# A helical minibinder against an Actinomycetales DUF4375 protein

The binder covers a mostly helical face of a DUF4375 domain-containing protein from an Actinomycetales bacterium, where acidic side chains surround a patch of small and hydrophobic residues.

Target sequence: MPDLDATEVWDRAIEYLADGLPEDAGYGDRHLTEALSVNGAIEANGMEQVFEAHDLAEAIIAFHWFGLVDVAEFLEEAPSRIGTNLDEDEEEDASNEYYDLEVVDRLAEALEEKLETNPEAFLPL

Starting binder, 64 residues: KSKAEKLKEIAEKYKEDFKKLKEKKGLSPKEIFKEFRKIVNKEYNLDDEEFNILYIAFQSLLRR

The predicted pose of the binder on its target:
Amino acid sequence: MPDLDATEVWDRAIEYLADGLPEDAGYGDRHLTEALSVNGAIEANGMEQVFEAHDLAEAIIAFHWFGLVDVAEFLEEAPSRIGTNLDEDEEEDASNEYYDLEVVDRLAEALEEKLETNPEAFLPL
Amino acid sequence: KSKAEKLKEIAEKYKEDFKKLKEKKGLSPKEIFKEFRKIVNKEYNLDDEEFNILYIAFQSLLRR
């Protein structure tokens, strides 16, 4: 049980994004998958994507669970603080605020910590 | 072949192209994404969802 490999759990979450989350997935697998989905969408398409994401609320909960509170609060406040209908410069500025959070590296570190403290949150490999 | 397996194979195929693109100076992540999508779509015709997942898979490969 304690031999869960963070790289393999991370890669499995990507498979879940592509093929669907199984019904017996762990709650940690669900949180990871949701956080990866929103992070990937923002990195690929910019912060404007966050205003249209159906999974944003679930990703915010996931970032809280991983202990990335500043990321969760940034995303929660983004629609009201940054607004919608951004021009190109506003969109770039909002996206740069997000990039400065270094989300993917910090999520990977948080996953390693969760695998040590809450291995039960993830399906065995 | 599942969608996950298809996208992983595409990510492996274009791994070096994406790595070179990320090493170019002066490109934002959004610009890197647009240029990488052009490269992949010369051979494949991925929709937005497929390409977003491909990008996430590629980030995982780079972390290794």

The binder's first helix lies near target E15, A18 and D19, and its second near target A44 and Y99. Its third runs across target I14, L17, L36 and G40, ending by D11. All structures and binding effects here are computed, not measured. Each mutant alters the incumbent, the best binder so far, and is compared with it.

## 1. S2V/Q59F

Predicted binding is weaker with S2V/Q59F. Binder S2 and Q59 hydrogen-bond to target D19 and E43, which neither replacement side chain can do. Valine only grazes target A18, phenylalanine finds no lasting partner, and binder K3 loses its hold on target A18 and D19. Either mutation could be responsible.

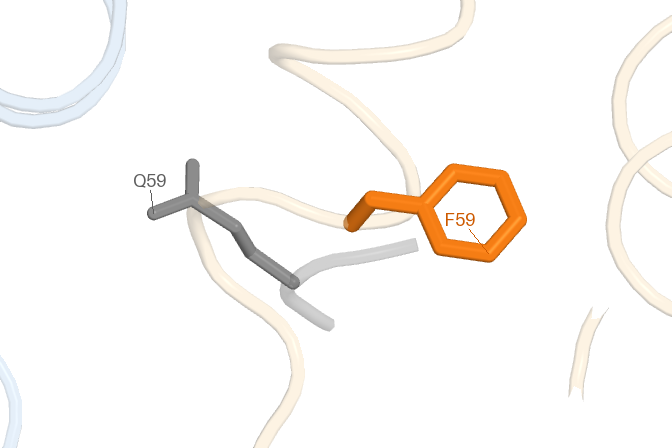
Q59F, with the old binder overlaid on the new pose: the old side chain is gray and the new orange, while target residues, blue in these close-ups, are too distant to appear. Here and below, any dashes link polar atoms that lie close in one sampled model; some don't hold up in repeat predictions, and the text doesn't count them.

## 2. F33I/R64H

F33I/R64H leaves predicted binding essentially unchanged, and the incumbent stays. Isoleucine keeps the phenylalanine's contact with target A44 and adds E43. Histidine still touches target T7 but gives up the arginine's salt bridge to D11. Elsewhere, binder R37 bonds to target N45, and binder F51 and Y55 reach target A44, so gains may offset the loss.

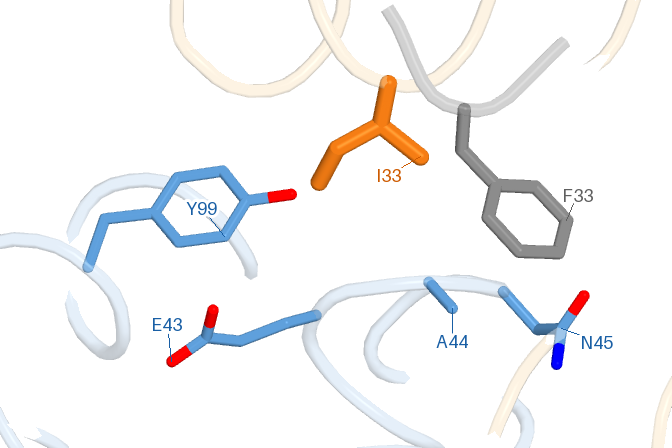
F33I beside target E43, A44, N45 and Y99.

## 3. K34R

K34R makes no appreciable difference to predicted binding and is not kept. Neither lysine nor arginine engages the target consistently from this second-helix position, and the charge is conserved.

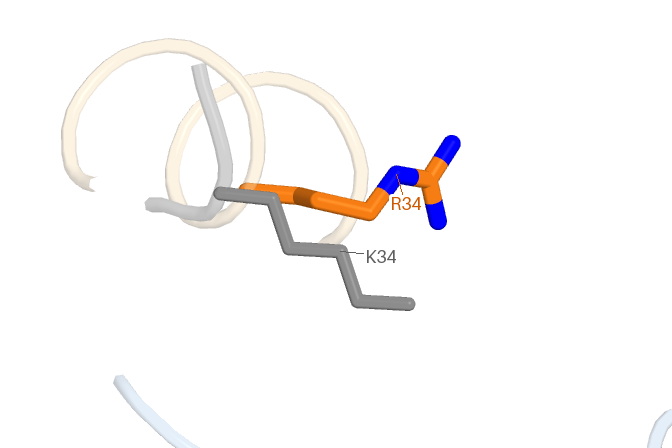
K34R, with no target residue near enough to draw.

## 4. A4T/I53R

For A4T/I53R, predicted binding is far weaker. No reliable pose emerges, so the new contacts are unknown. In the incumbent, binder A4 sits against target E15 and bonds to D19 through its backbone, while binder I53 covers target L17 and A18. Threonine might crowd the first site, or arginine might bring charge into the nonpolar second.

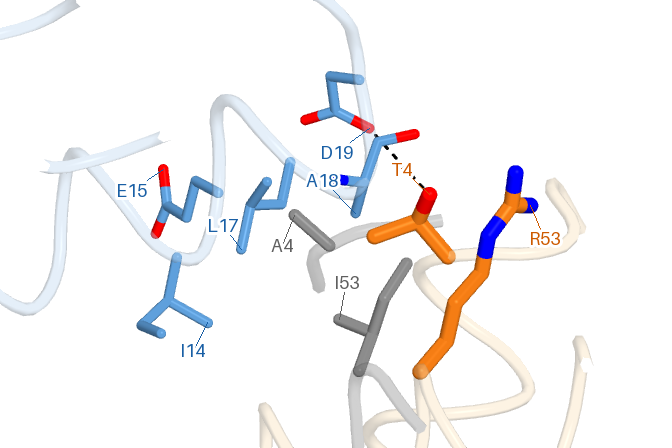
A4T/I53R with target I14, E15, L17, A18 and D19.

## 5. F51Y

F51Y gives stronger predicted binding and becomes the incumbent. Neither ring holds a persistent contact with the target, but binder Y55, a helical turn away, now meets target A44. The added hydroxyl may subtly reposition the third helix, though the contacts do not establish a cause.

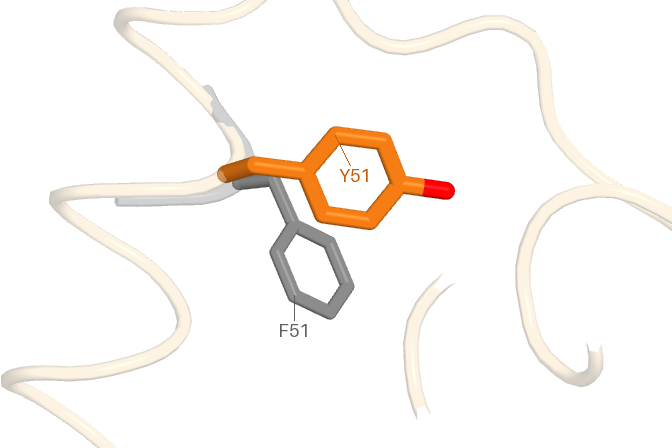
F51Y, with no target residue within drawing range.

## 6. N52Y

With N52Y, binding is predicted to weaken. The binder's asparagine touches target A41 and hydrogen-bonds to N45. Tyrosine keeps a bond to N45 and lies against A44 and N45, but binder Y55 loses its contact with target A44. The ring may be too bulky for this spot.

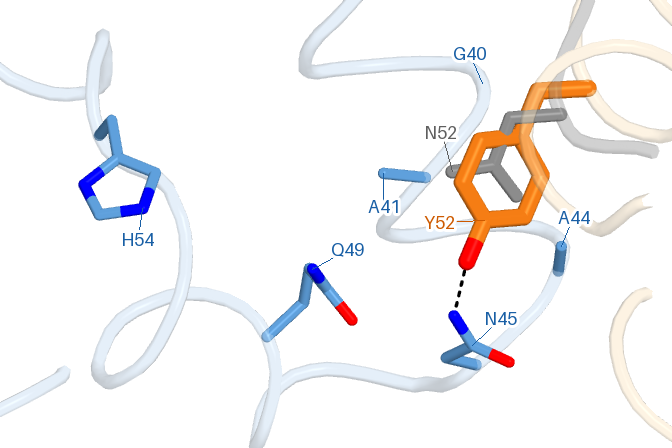
N52Y among target G40, A41, A44, N45, Q49 and H54.

## 7. N52V

N52V strengthens predicted binding and joins F51Y in the incumbent. Valine gives up target A41 and the hydrogen bond to N45, settling against G40 instead. Glycine has no side chain, so a compact nonpolar group can approach closely. Taken with N52Y, this suggests that fit matters more here than the hydrogen bond. The gain comes even though binder Y55 leaves target A44 and binder Q59 leaves target V104.

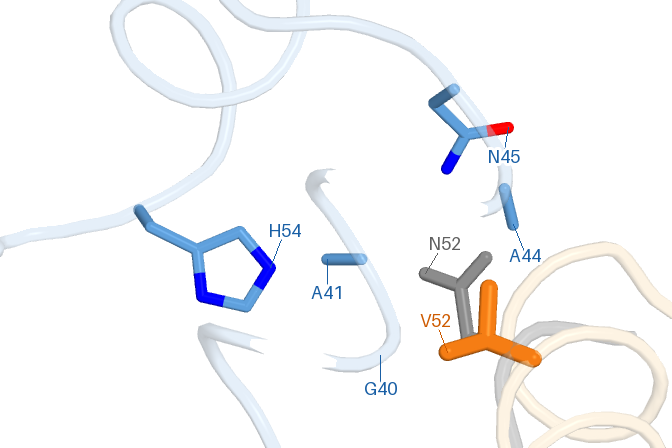
N52V near target G40, A41, A44, N45 and H54.

## 8. L7F/I56K

Predicted binding is much weaker for L7F/I56K. Binder position 7 only brushes target A18 with either side chain. Binder I56 nestles among target I14, L36 and G40; lysine keeps these, reaches L17 and hydrogen-bonds to N39. Despite further new contacts, binder S2 loses its bond to target D19, and binder P29 and K30 release target E43. Burying a charge in the hydrophobic patch is a plausible cost, but L7F may contribute.

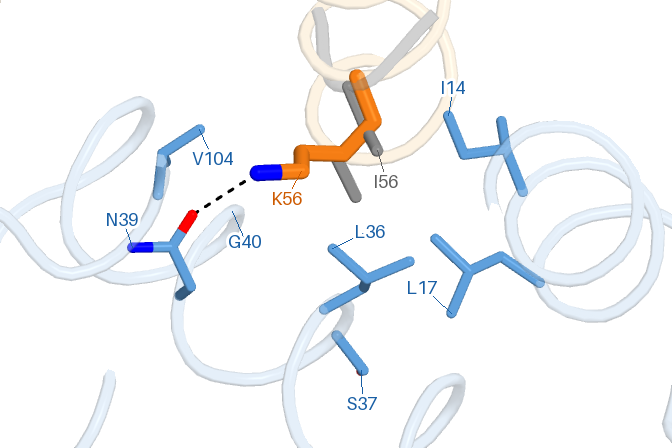
I56K amid target I14, L17, L36, S37, N39, G40 and V104.

## 9. E49L/S60Y

E49L/S60Y weakens predicted binding sharply. Leucine loses the glutamate's marginal contact with target L17. Tyrosine trades the serine's hydrogen bond to target D11 for contact with A6, T7, W10 and A108. Covering more surface may not repay the lost bond, although the effect of E49L cannot be separated out.

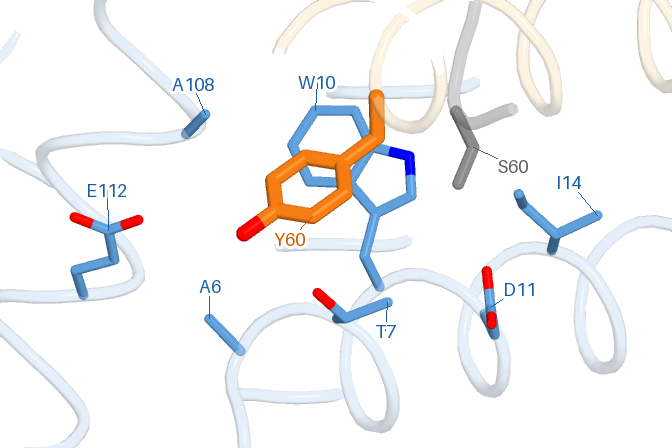
S60Y with target A6, T7, W10, D11, I14, A108 and E112.

## 10. F33L/Q59M

The F33L/Q59M mutant is predicted to bind far more weakly. Leucine still touches target A44, but methionine loses the glutamine's hydrogen bond to target E43 and finds no replacement. Binder P29 and K30 also lose E43, and K30 leaves target N45. Both mutations lie near this part of the target, and either could loosen it.

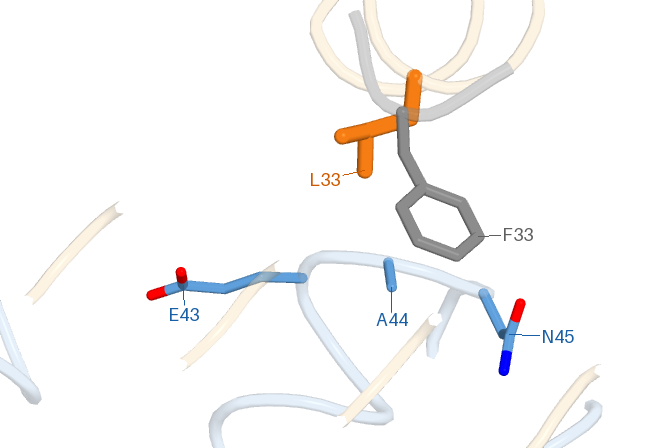
F33L next to target E43, A44 and N45.

## 11. K30L

Weaker predicted binding follows from K30L. Binder K30 forms a salt bridge with target E91, lies against N45 and makes a backbone-to-backbone hydrogen bond with E43. Leucine touches target A44 and N45 but makes neither polar interaction, and binder P29 slips off target E43. The lysine's charge and reach probably help anchor the second helix.

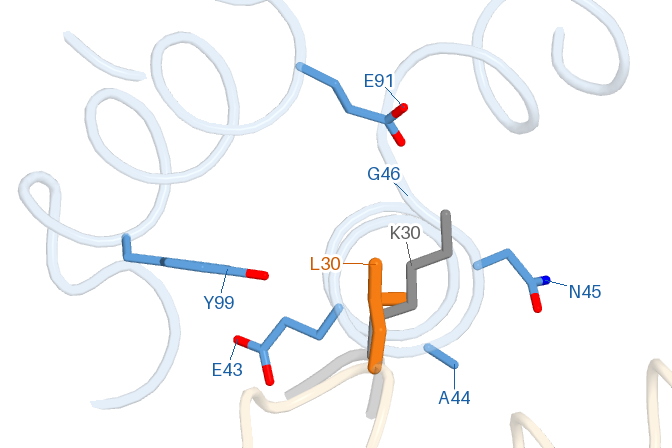
K30L with target E43, A44, N45, G46, E91 and Y99.

## 12. K8F/K34R

Predicted binding is stronger with K8F/K34R, and both mutations enter the incumbent. Phenylalanine abandons the lysine's salt bridge with target E15 and rests on D11 and I14, plausibly extending the hydrophobic cover of the third helix. Binder R34 remains away from the target. Since K34R alone made little difference on the starting binder, K8F is the likelier source of the gain.

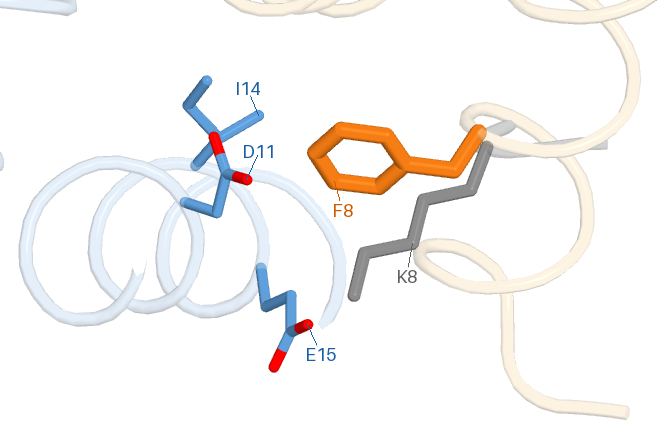
K8F beside target D11, I14 and E15.

## 13. Q59R

Q59R makes predicted binding weaker. Arginine turns the glutamine's hydrogen bond with target E43 into a salt bridge and also touches V104, so the contacts alone do not explain the decline. Considering the phenylalanine and methionine mutants too, this site may need both polarity and glutamine's particular length.

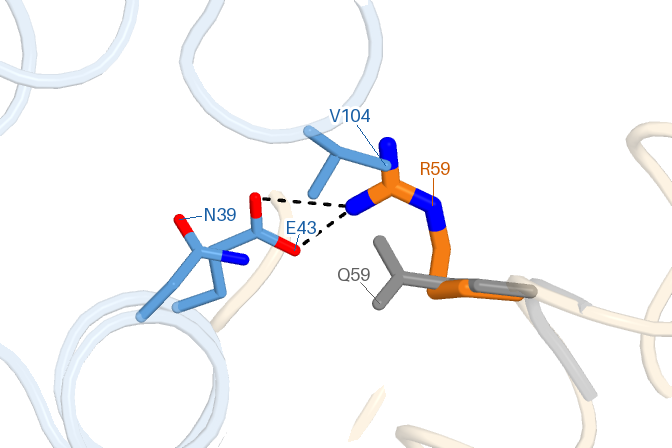
Q59R near target N39, E43 and V104.

## 14. E31K

Predicted binding stays about level with E31K, so the incumbent is retained. Neither side chain at this second-helix position makes sustained contact with the target. Adding positive charge without a specific partner appears to offer little, even against an acidic protein.

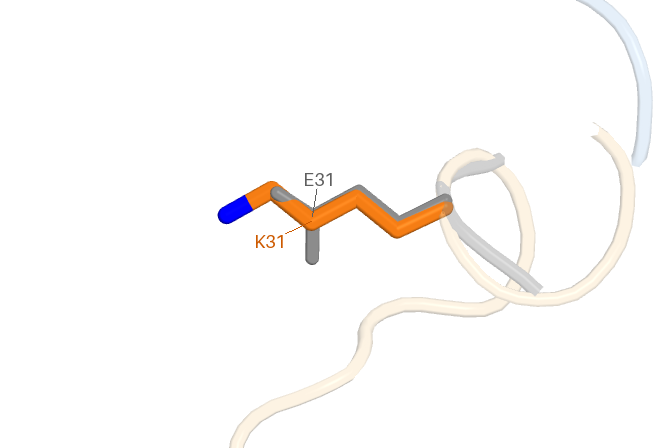
E31K, with no target residue close enough to show.

## 15. F33T

Under F33T, predicted binding weakens. Threonine still touches target A44 and adds a hydrogen bond to its backbone. Binder R37 and D48 gain bonds to target N45, and binder Y51 reaches target A44. However, binder P29 and K30 lose target E43, and K30 loses N45, as with F33L/Q59M. The phenyl ring may help seat the start of the second helix, though isoleucine was tolerated alongside R64H on the starting binder.

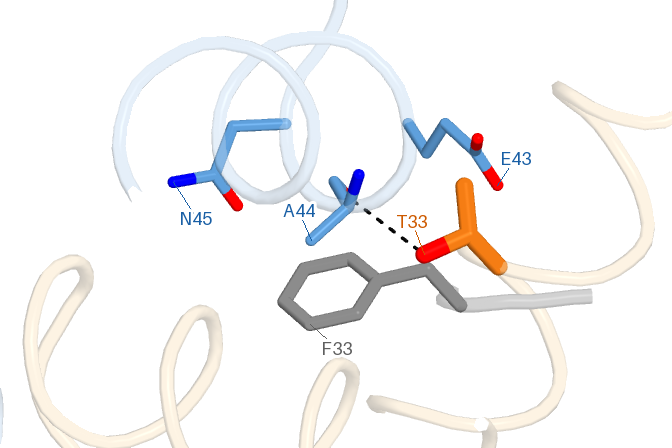
F33T facing target E43, A44 and N45.

## 16. Y55H

Y55H yields weaker predicted binding. Binder Y55 both hydrogen-bonds to target E43 and lies against it, whereas histidine keeps only the bond. Binder V52 gains contact with target A41, but this apparently does not replace the cover given by the larger ring.

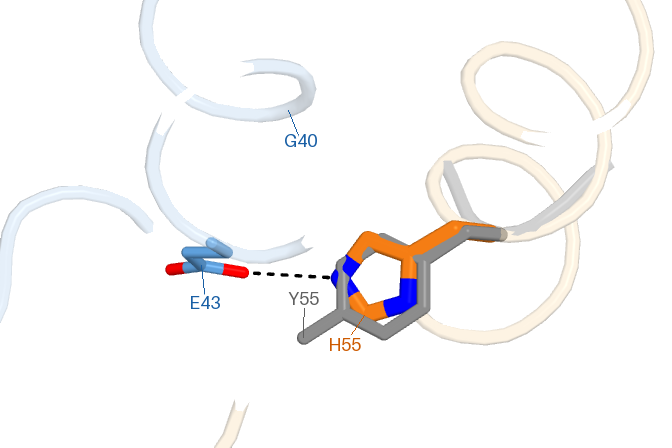
Y55H with target G40 and E43.

## 17. K30Y

With K30Y, predicted binding is substantially weaker. Tyrosine retains the backbone bond to target E43 and touches N45 and G46, while binder V52 and Y55 pick up target A41 and A44. As with leucine, however, the salt bridge to target E91 disappears and binder P29 leaves target E43. These shared losses suggest that the lysine side chain matters beyond the backbone bond.

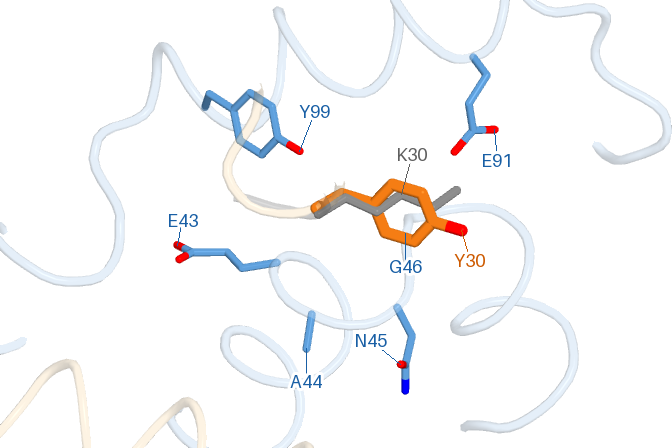
K30Y among target E43, A44, N45, G46, E91 and Y99.

## What this target wants from a binder

The best design carries K8F/K34R/F51Y/N52V. It has a confidently modelled interface and far stronger predicted binding than the starting binder.

Final binder: KSKAEKLFEIAEKYKEDFKKLKEKKGLSPKEIFREFRKIVNKEYNLDDEEYVILYIAFQSLLRR

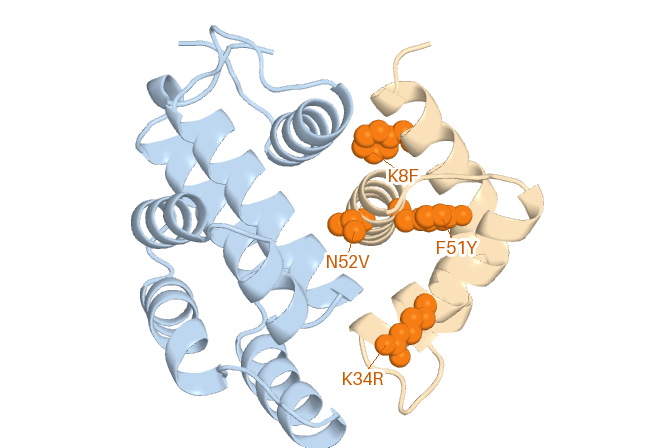
The whole final complex, with the target pale blue, the binder pale orange and side chains that differ from the start as orange spheres.

The predictions favor a nonpolar center: binder V52 against target G40, I53 over L17 and A18, I56 among I14, L36 and G40, and probably F8 beside I14. Binder position 52 suits a compact side chain, while position 33 suits a sizeable hydrophobic one against target A44. Tyrosine is preferred over phenylalanine at binder position 51, for unclear reasons.

Around that center, they favor precisely placed polar groups. Target E43 is a hub, engaged by binder Y55, Q59 and the backbone of K30, whose side chain pairs with target E91. The modelled interface also ties the binder's N-terminus to target D19, binder S60 and R64 to target D11, and binder R63 to target D105.

The predictions argue against replacing binder K30, Y55 or Q59, or placing a bulky ring at position 52. Charges at binder positions 53 and 56 and a large residue at 60 also look risky, though that evidence comes only from double mutants. Extra contacts are not enough in themselves, since several mutants gain them and are still predicted to bind more weakly.